Side-chain swaps in a minibinder against Cas2

The binder covers a surface of Cas2 formed by the acidic end of a helix, the short loop after it and the start of a strand, with a second helix alongside. The target is the CRISPR-associated endoribonuclease Cas2 from Chloroflexota, and the binder is a helical protein of 91 residues. All structures and effects on binding described here are computed, not measured, and may be mistaken.

Target sequence: MRTLVIYDISHDGTRAKIADACLDYGLERLQQSAFIGELSPSQQRELFLKMRQRLGRHGANIQLFALDERAWASRRVIIRAEPMPVEDESQRVQKEASDGGEDSASY

Starting binder: NKKLLKKLVRVAKDVVKALAKKIEKKKSISSKDRRKFFREARKKLRKRAKKLAKKNKKYRRVYRKYKDPLQRIIQKGLKKLFREHKKRKNQ

Computed backbone of the complex, before any changes:
Amino acid sequence: MRTLVIYDISHDGTRAKIADACLDYGLERLQQSAFIGELSPSQQRELFLKMRQRLGRHGANIQLFALDERAWASRRVIIRAEPMPVEDESQRVQKEASDGGEDSASY
Amino acid sequence: NKKLLKKLVRVAKDVVKALAKKIEKKKSISSKDRRKFFREARKKLRKRAKKLAKKNKKYRRVYRKYKDPLQRIIQKGLKKLFREHKKRKNQ
Repeated sequence: MRTLVIYDISHDGTRAKIADACLDYGLERLQQSAFIGELSPSQQRELFLKMRQRLGRHGANIQLFALDERAWASRRVIIRAEPMPVEDESQRVQKEASDGGEDSASY
Repeated sequence: NKKLLKKLVRVAKDVVKALAKKIEKKKSISSKDRRKFFREARKKLRKRAKKLAKKNKKYRRVYRKYKDPLQRIIQKGLKKLFREHKKRKNQ
């Protein structure tokens, strides 16, 4: 069954552990803090329990949805890449700031 | 850096190919086995990307930027291998 996991987790280490659990179960990252894939009902329960265990005492909002295939297939999507900087492609300030936070968060 | 990204894509495909050999050797693939293979593949990709970054620091930035597409290559590749393994078992 189509499975959507979304979350908002402040603690970087815990957020990385939750992402790893989703990936271990064969889900694919849909966007930041969102995963999609196909899981059986027992796998959905197992994954949710695993995420709860890895969350420990940290604050979070974690939601897991079992979606009908028609609901998933009929979703509307807008994907637009950010324009490249016009003048200076070597400017890495935003990536360095993101790398600091994202590195901690992702792993 | 298109050349660096092409190298990382090759690495991701090589990781899948290496695990294909291990998957072929198993008589059956349990749910637990699938989780272990997904985890092993991600670790191998990260390890190989770290080695490249030691030789050329630009790989670290490119890997971070494209980590999600690279992981998707791995996830899809392994899922295909699991489906093919199941078909052979059910002959």

At the start, the binder's second helix presents Arg35, Phe38, Arg39 and Arg42 to the target's Asp20, Leu23, Asp24, Tyr25, Gly26 and Glu46. Its third helix meets the stretch from Leu23 to Arg29 through Asp68, Arg72, Gln75, Lys76 and Lys79, while binder Arg64 pairs with target Asp103. Each design makes one swap in the binder and is compared with the reference, the best design up to that point. A swap is carried forward only where stated.

R42I, in the second helix, gives a far lower predicted affinity than the starting reference. Arg42 forms salt bridges with the target's Asp20 and Asp24, hydrogen-bonds to the Asp20 backbone and lies against Leu23. Isoleucine is short and uncharged, so it probably cannot serve this acidic patch, and the design yields no reliable bound structure.

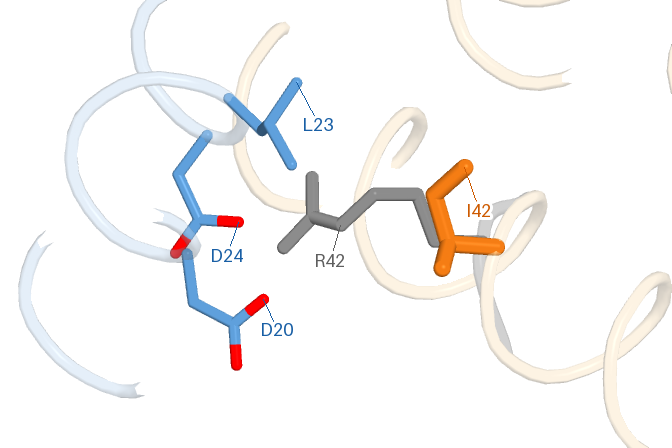
R42I laid onto the reference pose near target Asp20, Leu23 and Asp24, with the old side chain gray, the new one orange and target residues blue. Dashes in these pictures mark polar contacts in a single prediction; the text goes by what most predictions agree on, which may be fewer bonds.

With F38S, one turn earlier in that helix, the design is expected to be a much weaker binder. The Phe38 ring rests on the target's Asp24 and Gly26, where the lack of a glycine side chain lets a flat group approach the backbone. Serine presumably leaves that surface uncovered, although the complex is too uncertain to inspect.

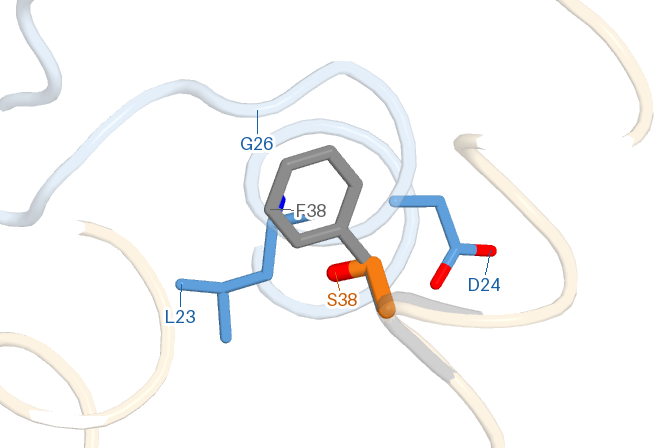
F38S laid onto the reference pose near target Leu23, Asp24 and Gly26.

R42M lowers predicted affinity sharply. Methionine keeps much of arginine's length and flexibility and could in principle still reach target Leu23, yet no dependable pose emerges. Together with the isoleucine result, this suggests that the position needs the charged, hydrogen-bonding tip that engages Asp20 and Asp24.

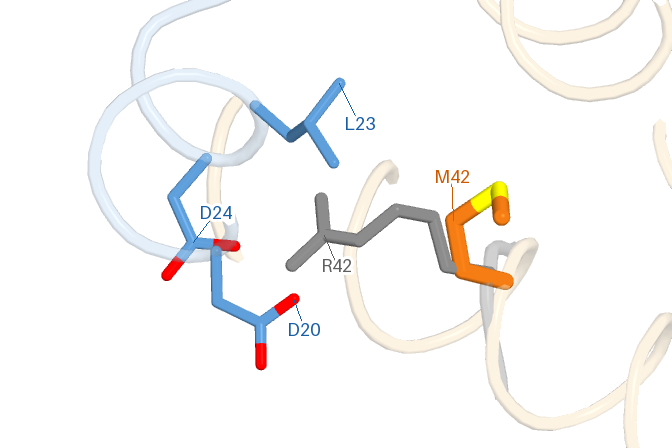
R42M laid onto the reference pose near target Asp20, Leu23 and Asp24.

R61K, in the third helix, leaves predicted affinity about the same. The positive charge is conserved, and neither side chain holds a lasting contact with the target. The binder moves and its Arg42 gains a hydrogen bond to the backbone of target Leu23, with no evident benefit.

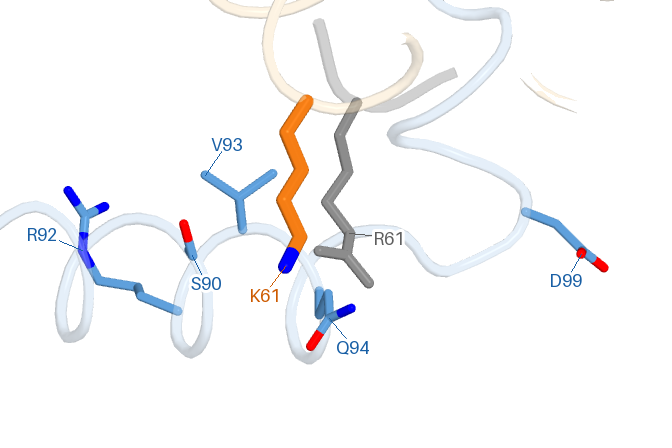
R61K with target Ser90, Arg92, Val93, Gln94 and Asp99.

For R72Y, also in the third helix, predicted affinity is essentially unchanged. Arg72 hydrogen-bonds to the backbone of target Arg29, whereas the tyrosine leans against neighboring Glu28. One contact with the strand appears to compensate for the other, so a positive charge does not seem necessary here.

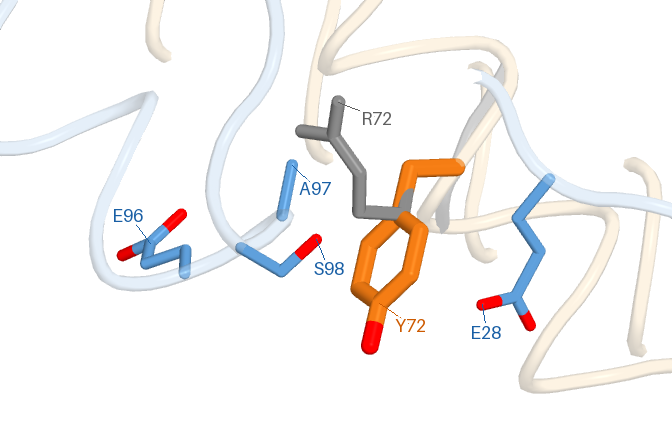
R72Y, with the old binder laid onto the new pose, near target Glu28, Glu96, Ala97 and Ser98.

R39H, in the second helix, is expected to make a far weaker binder. Binder Arg39 lies along target Asp24 and forms a salt bridge with it. Histidine has a shorter, stiffer and mostly neutral side chain. With no trustworthy complex to examine, it is unclear whether the ring fits poorly or something else is responsible.

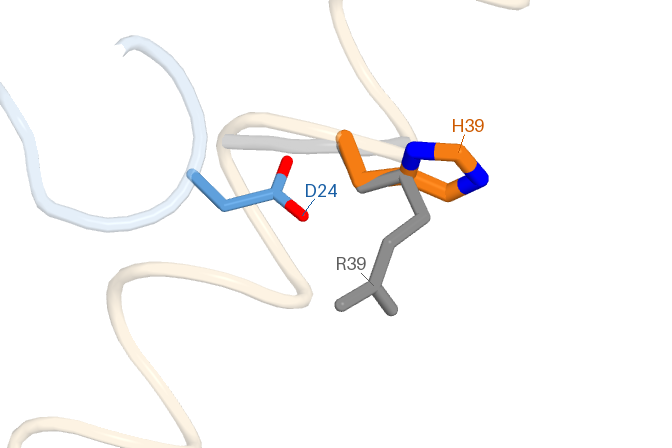
R39H laid onto the reference pose near target Asp24.

F38P brings a steep fall in predicted affinity, and the binder cannot be placed with any certainty. The swap removes the aromatic cover over the target's Asp24 and Gly26. Proline also lacks the backbone NH that a helix uses for hydrogen bonding, so it may distort the second helix as well.

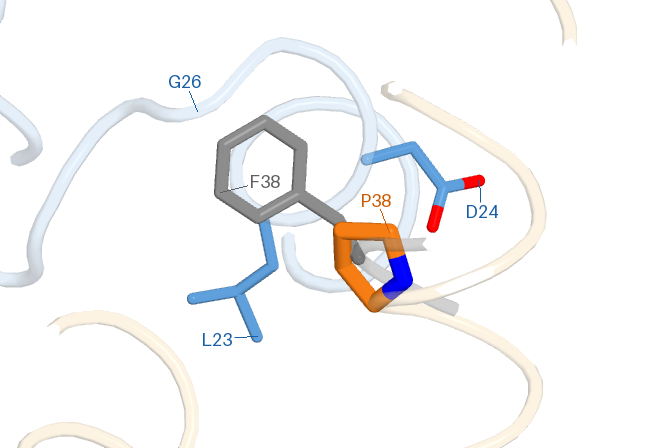
F38P with target Leu23, Asp24 and Gly26.

K65S, in the third helix, has no appreciable effect on predicted affinity. Neither lysine nor serine stays in touch with the target. The pose changes and binder Arg72 loses its hydrogen bond to the backbone of target Arg29, which suggests that this bond contributes little when arginine makes it.

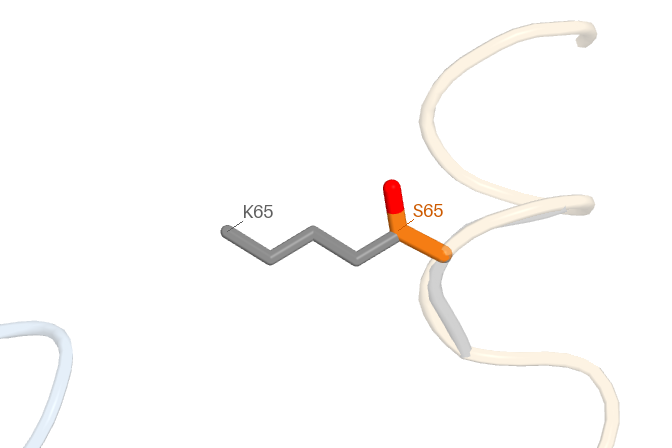
K65S, with the old binder laid onto the new pose and no target residue close enough to draw.

With K79N, farther along the third helix, the design is expected to be a stronger binder, and it becomes the reference. Lys79 lies against target Gly26, hydrogen-bonds to its backbone and forms a salt bridge with Glu28. Asparagine retains only the hydrogen bond. As the binder resettles, its Gln71 meets target Leu23 and its Arg42 lets go of the Asp20 backbone. A short amide may hold the loop with less loss of flexibility, but the contacts alone do not explain the gain.

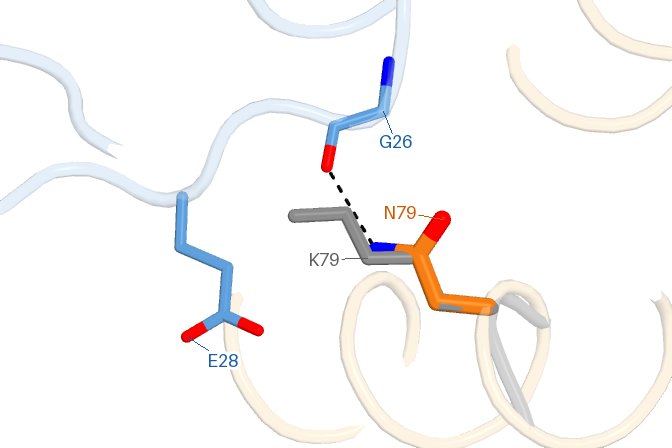
K79N, with the old binder laid onto the new pose, near target Gly26 and Glu28.

After F38N, predicted affinity is much lower than that of the new reference. Asparagine touches target Asp24 and hydrogen-bonds to its backbone but does not cover Gly26. In the altered pose, binder Gln75 moves onto Gly26, giving up its packing against Leu23 and its hydrogen bond to the Leu27 backbone. The added polar contact seems a poor substitute for a ring that may also help position the third helix.

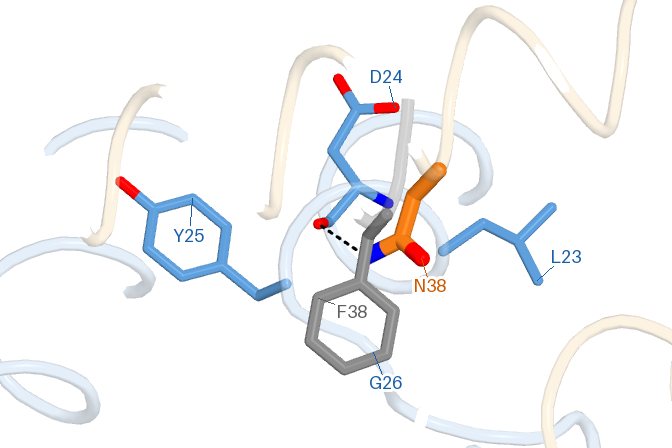
F38N with target Leu23, Asp24, Tyr25 and Gly26.

R72I is expected to weaken binding greatly, and it leaves no credible pose. Isoleucine cannot reproduce arginine's hydrogen bond to the backbone of target Arg29, but tyrosine was tolerated without that bond. A more likely difficulty is that a wholly nonpolar side chain, branched close to the helix backbone, fits badly against this polar strand.

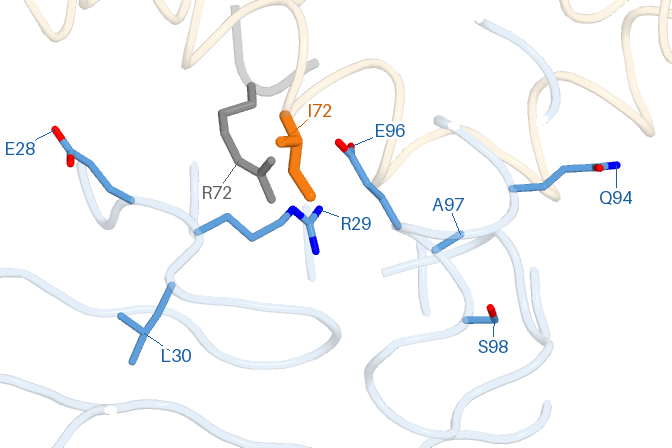
R72I with target Glu28, Arg29, Leu30, Gln94, Glu96, Ala97 and Ser98.

D68P, one turn earlier in the third helix, makes predicted affinity far lower. Asp68 forms a salt bridge with target Arg29, which proline only grazes. The binder shifts, and its Gln71 loses contact with target Leu23. Both the missing charge and strain in the helix could contribute, and this swap cannot separate them.

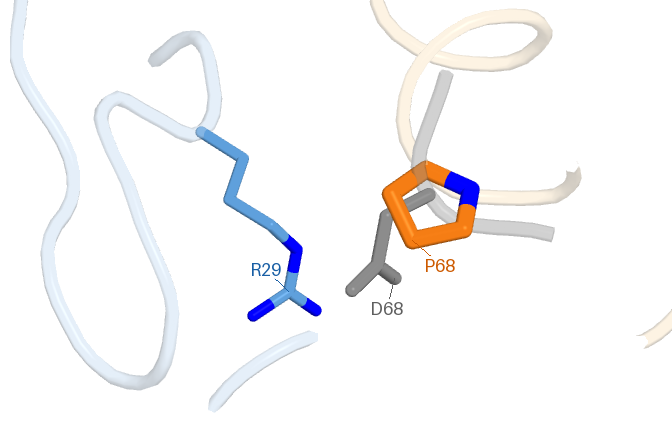
D68P with target Arg29.

With K2R, at the start of the first helix, predicted affinity stays roughly level. Lys2 has no persistent partner, while arginine reaches Glu89 in the target's acidic C-terminal region. Such a peripheral contact is probably too exposed to solvent to matter much.

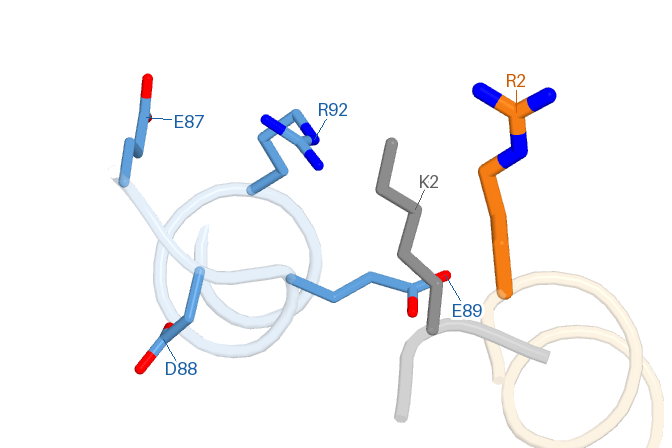
K2R with target Glu87, Asp88, Glu89 and Arg92.

The R35N design, altered in the second helix, is expected to be a much weaker binder. Arg35 stretches across the target's Asp24 and Tyr25 and forms a salt bridge with Glu46. Asparagine has neither the length nor the charge, and either loss could account for the absence of a well-defined complex.

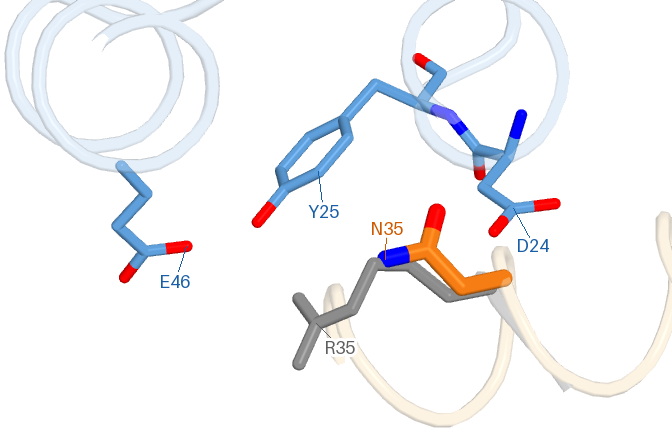
R35N laid onto the reference pose near target Asp24, Tyr25 and Glu46.

S31F, one turn earlier, raises predicted affinity and is carried into a new reference. Ser31 scarcely reaches the target's Gln43 and Glu46, whereas phenylalanine sits against Tyr25, Leu39 and Gln43. Burying this partly hydrophobic patch is the likely source of the gain. The pose adjusts so that binder Asp68 lies against target Arg29 and Asn79 hydrogen-bonds to Glu28. These gains apparently outweigh the loss of the Arg35 salt bridge to Glu46 and of the packing of binder Gln75 and Lys76 against Glu28.

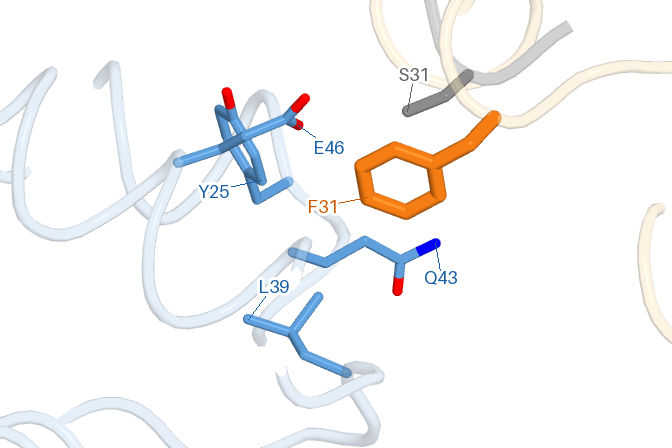
S31F with target Tyr25, Leu39, Gln43 and Glu46.

For F38M, predicted affinity is lower, though the drop is smaller than with the earlier swaps at this position. Methionine keeps the contact with target Asp24 but loses Gly26, and binder Arg35 regains its salt bridge with Glu46. Hydrophobic bulk seems to replace only part of what the flat ring provides.

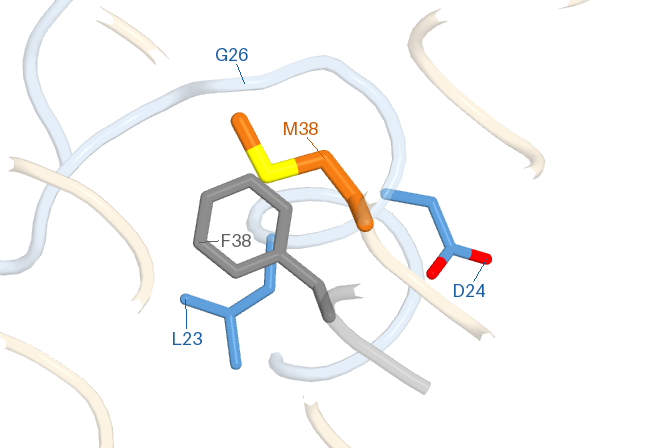
F38M with target Leu23, Asp24 and Gly26.

F38Y is expected to bind about as well as the reference. Tyrosine covers the target's Asp24 and Gly26 just as phenylalanine does, and a shift in pose brings binder Gln75 against Leu27 and Glu28. The series at this position therefore points to the aromatic ring as the useful feature, with the hydroxyl offering no clear advantage.

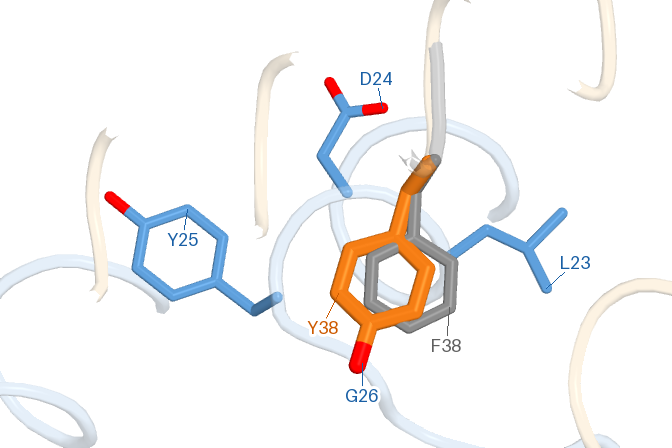
F38Y, with the old binder laid onto the new pose, near target Leu23, Asp24, Tyr25 and Gly26.

R72N is expected to give a stronger binder, and it takes over as the reference. By this stage binder Arg72 only brushes target Arg29. Asparagine lies against that residue and hydrogen-bonds to its backbone, while the pose shifts to return binder Gln75 and Lys76 to Glu28. A compact polar amide plausibly seats the helix better against the strand than arginine, tyrosine or isoleucine, although the latter two were tried in earlier references.

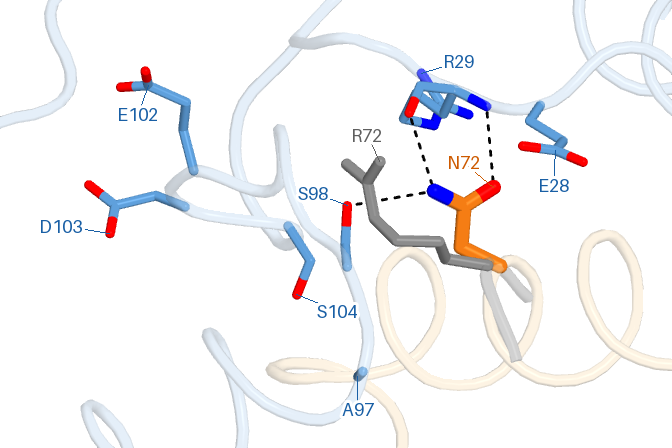
R72N with target Glu28, Arg29, Ala97, Ser98, Glu102, Asp103 and Ser104.

With R39V, predicted affinity shows little change. Valine gives up the salt bridge to target Asp24 and makes only glancing contact with it, so that bridge appears dispensable in this reference. The contacts do not explain why histidine fared so differently. Its shape may matter, or the swaps retained since then may have made the interface more tolerant.

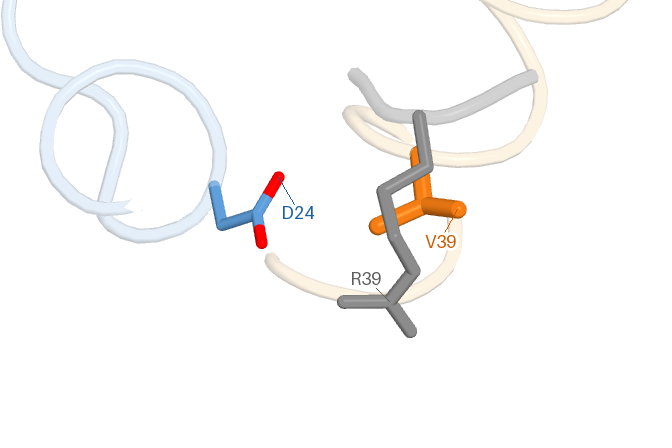
R39V with target Asp24.

The best design overall combines K79N, S31F and R72N. Its predicted affinity is far higher than that of the starting binder, and its interface is modelled with confidence.

Final binder: NKKLLKKLVRVAKDVVKALAKKIEKKKSISFKDRRKFFREARKKLRKRAKKLAKKNKKYRRVYRKYKDPLQNIIQKGLNKLFREHKKRKNQ

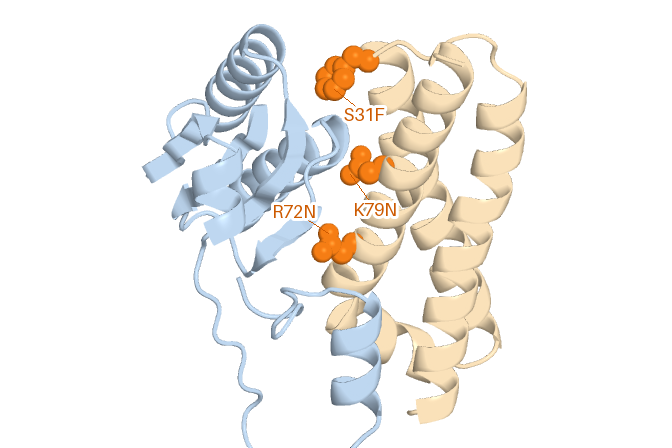
The final complex, with the target pale blue, the binder pale orange and the side chains that differ from the start as orange spheres.

On the binder's second helix, the predictions favor aromatic rings and long basic side chains. Phenylalanine at 31 covers the target's Tyr25, Leu39 and Gln43, and phenylalanine or tyrosine at 38 covers Asp24 and Gly26. Arginine at 42 pairs with Asp20 and Asp24. Arginine at 35 spans Asp24 and Tyr25 and, in the final model, again pairs with Glu46 despite lying near the like charge of target Lys50. Position 39 accepts arginine or, in the improved design, valine.

On the third helix, the predictions favor amides that hydrogen-bond to the target's backbone: Asn72 to Arg29, Asn79 to Gly26 and Gln75 to Leu23 and Leu27. Binder Asp68 complements target Arg29, and Lys76 pairs with Glu28 and Asp99, although Gln75 and Lys76 were never varied. The substitutions to avoid are nonaromatic residues at 38, hydrophobic ones at 42, asparagine at 35, histidine at 39, isoleucine at 72 and proline within either contact helix. The swaps tried at 2, 61 and 65 make little predicted difference. Despite the site's acidity, positive charge appears useful only at particular positions, and elsewhere a well-placed ring or short amide is predicted to do more.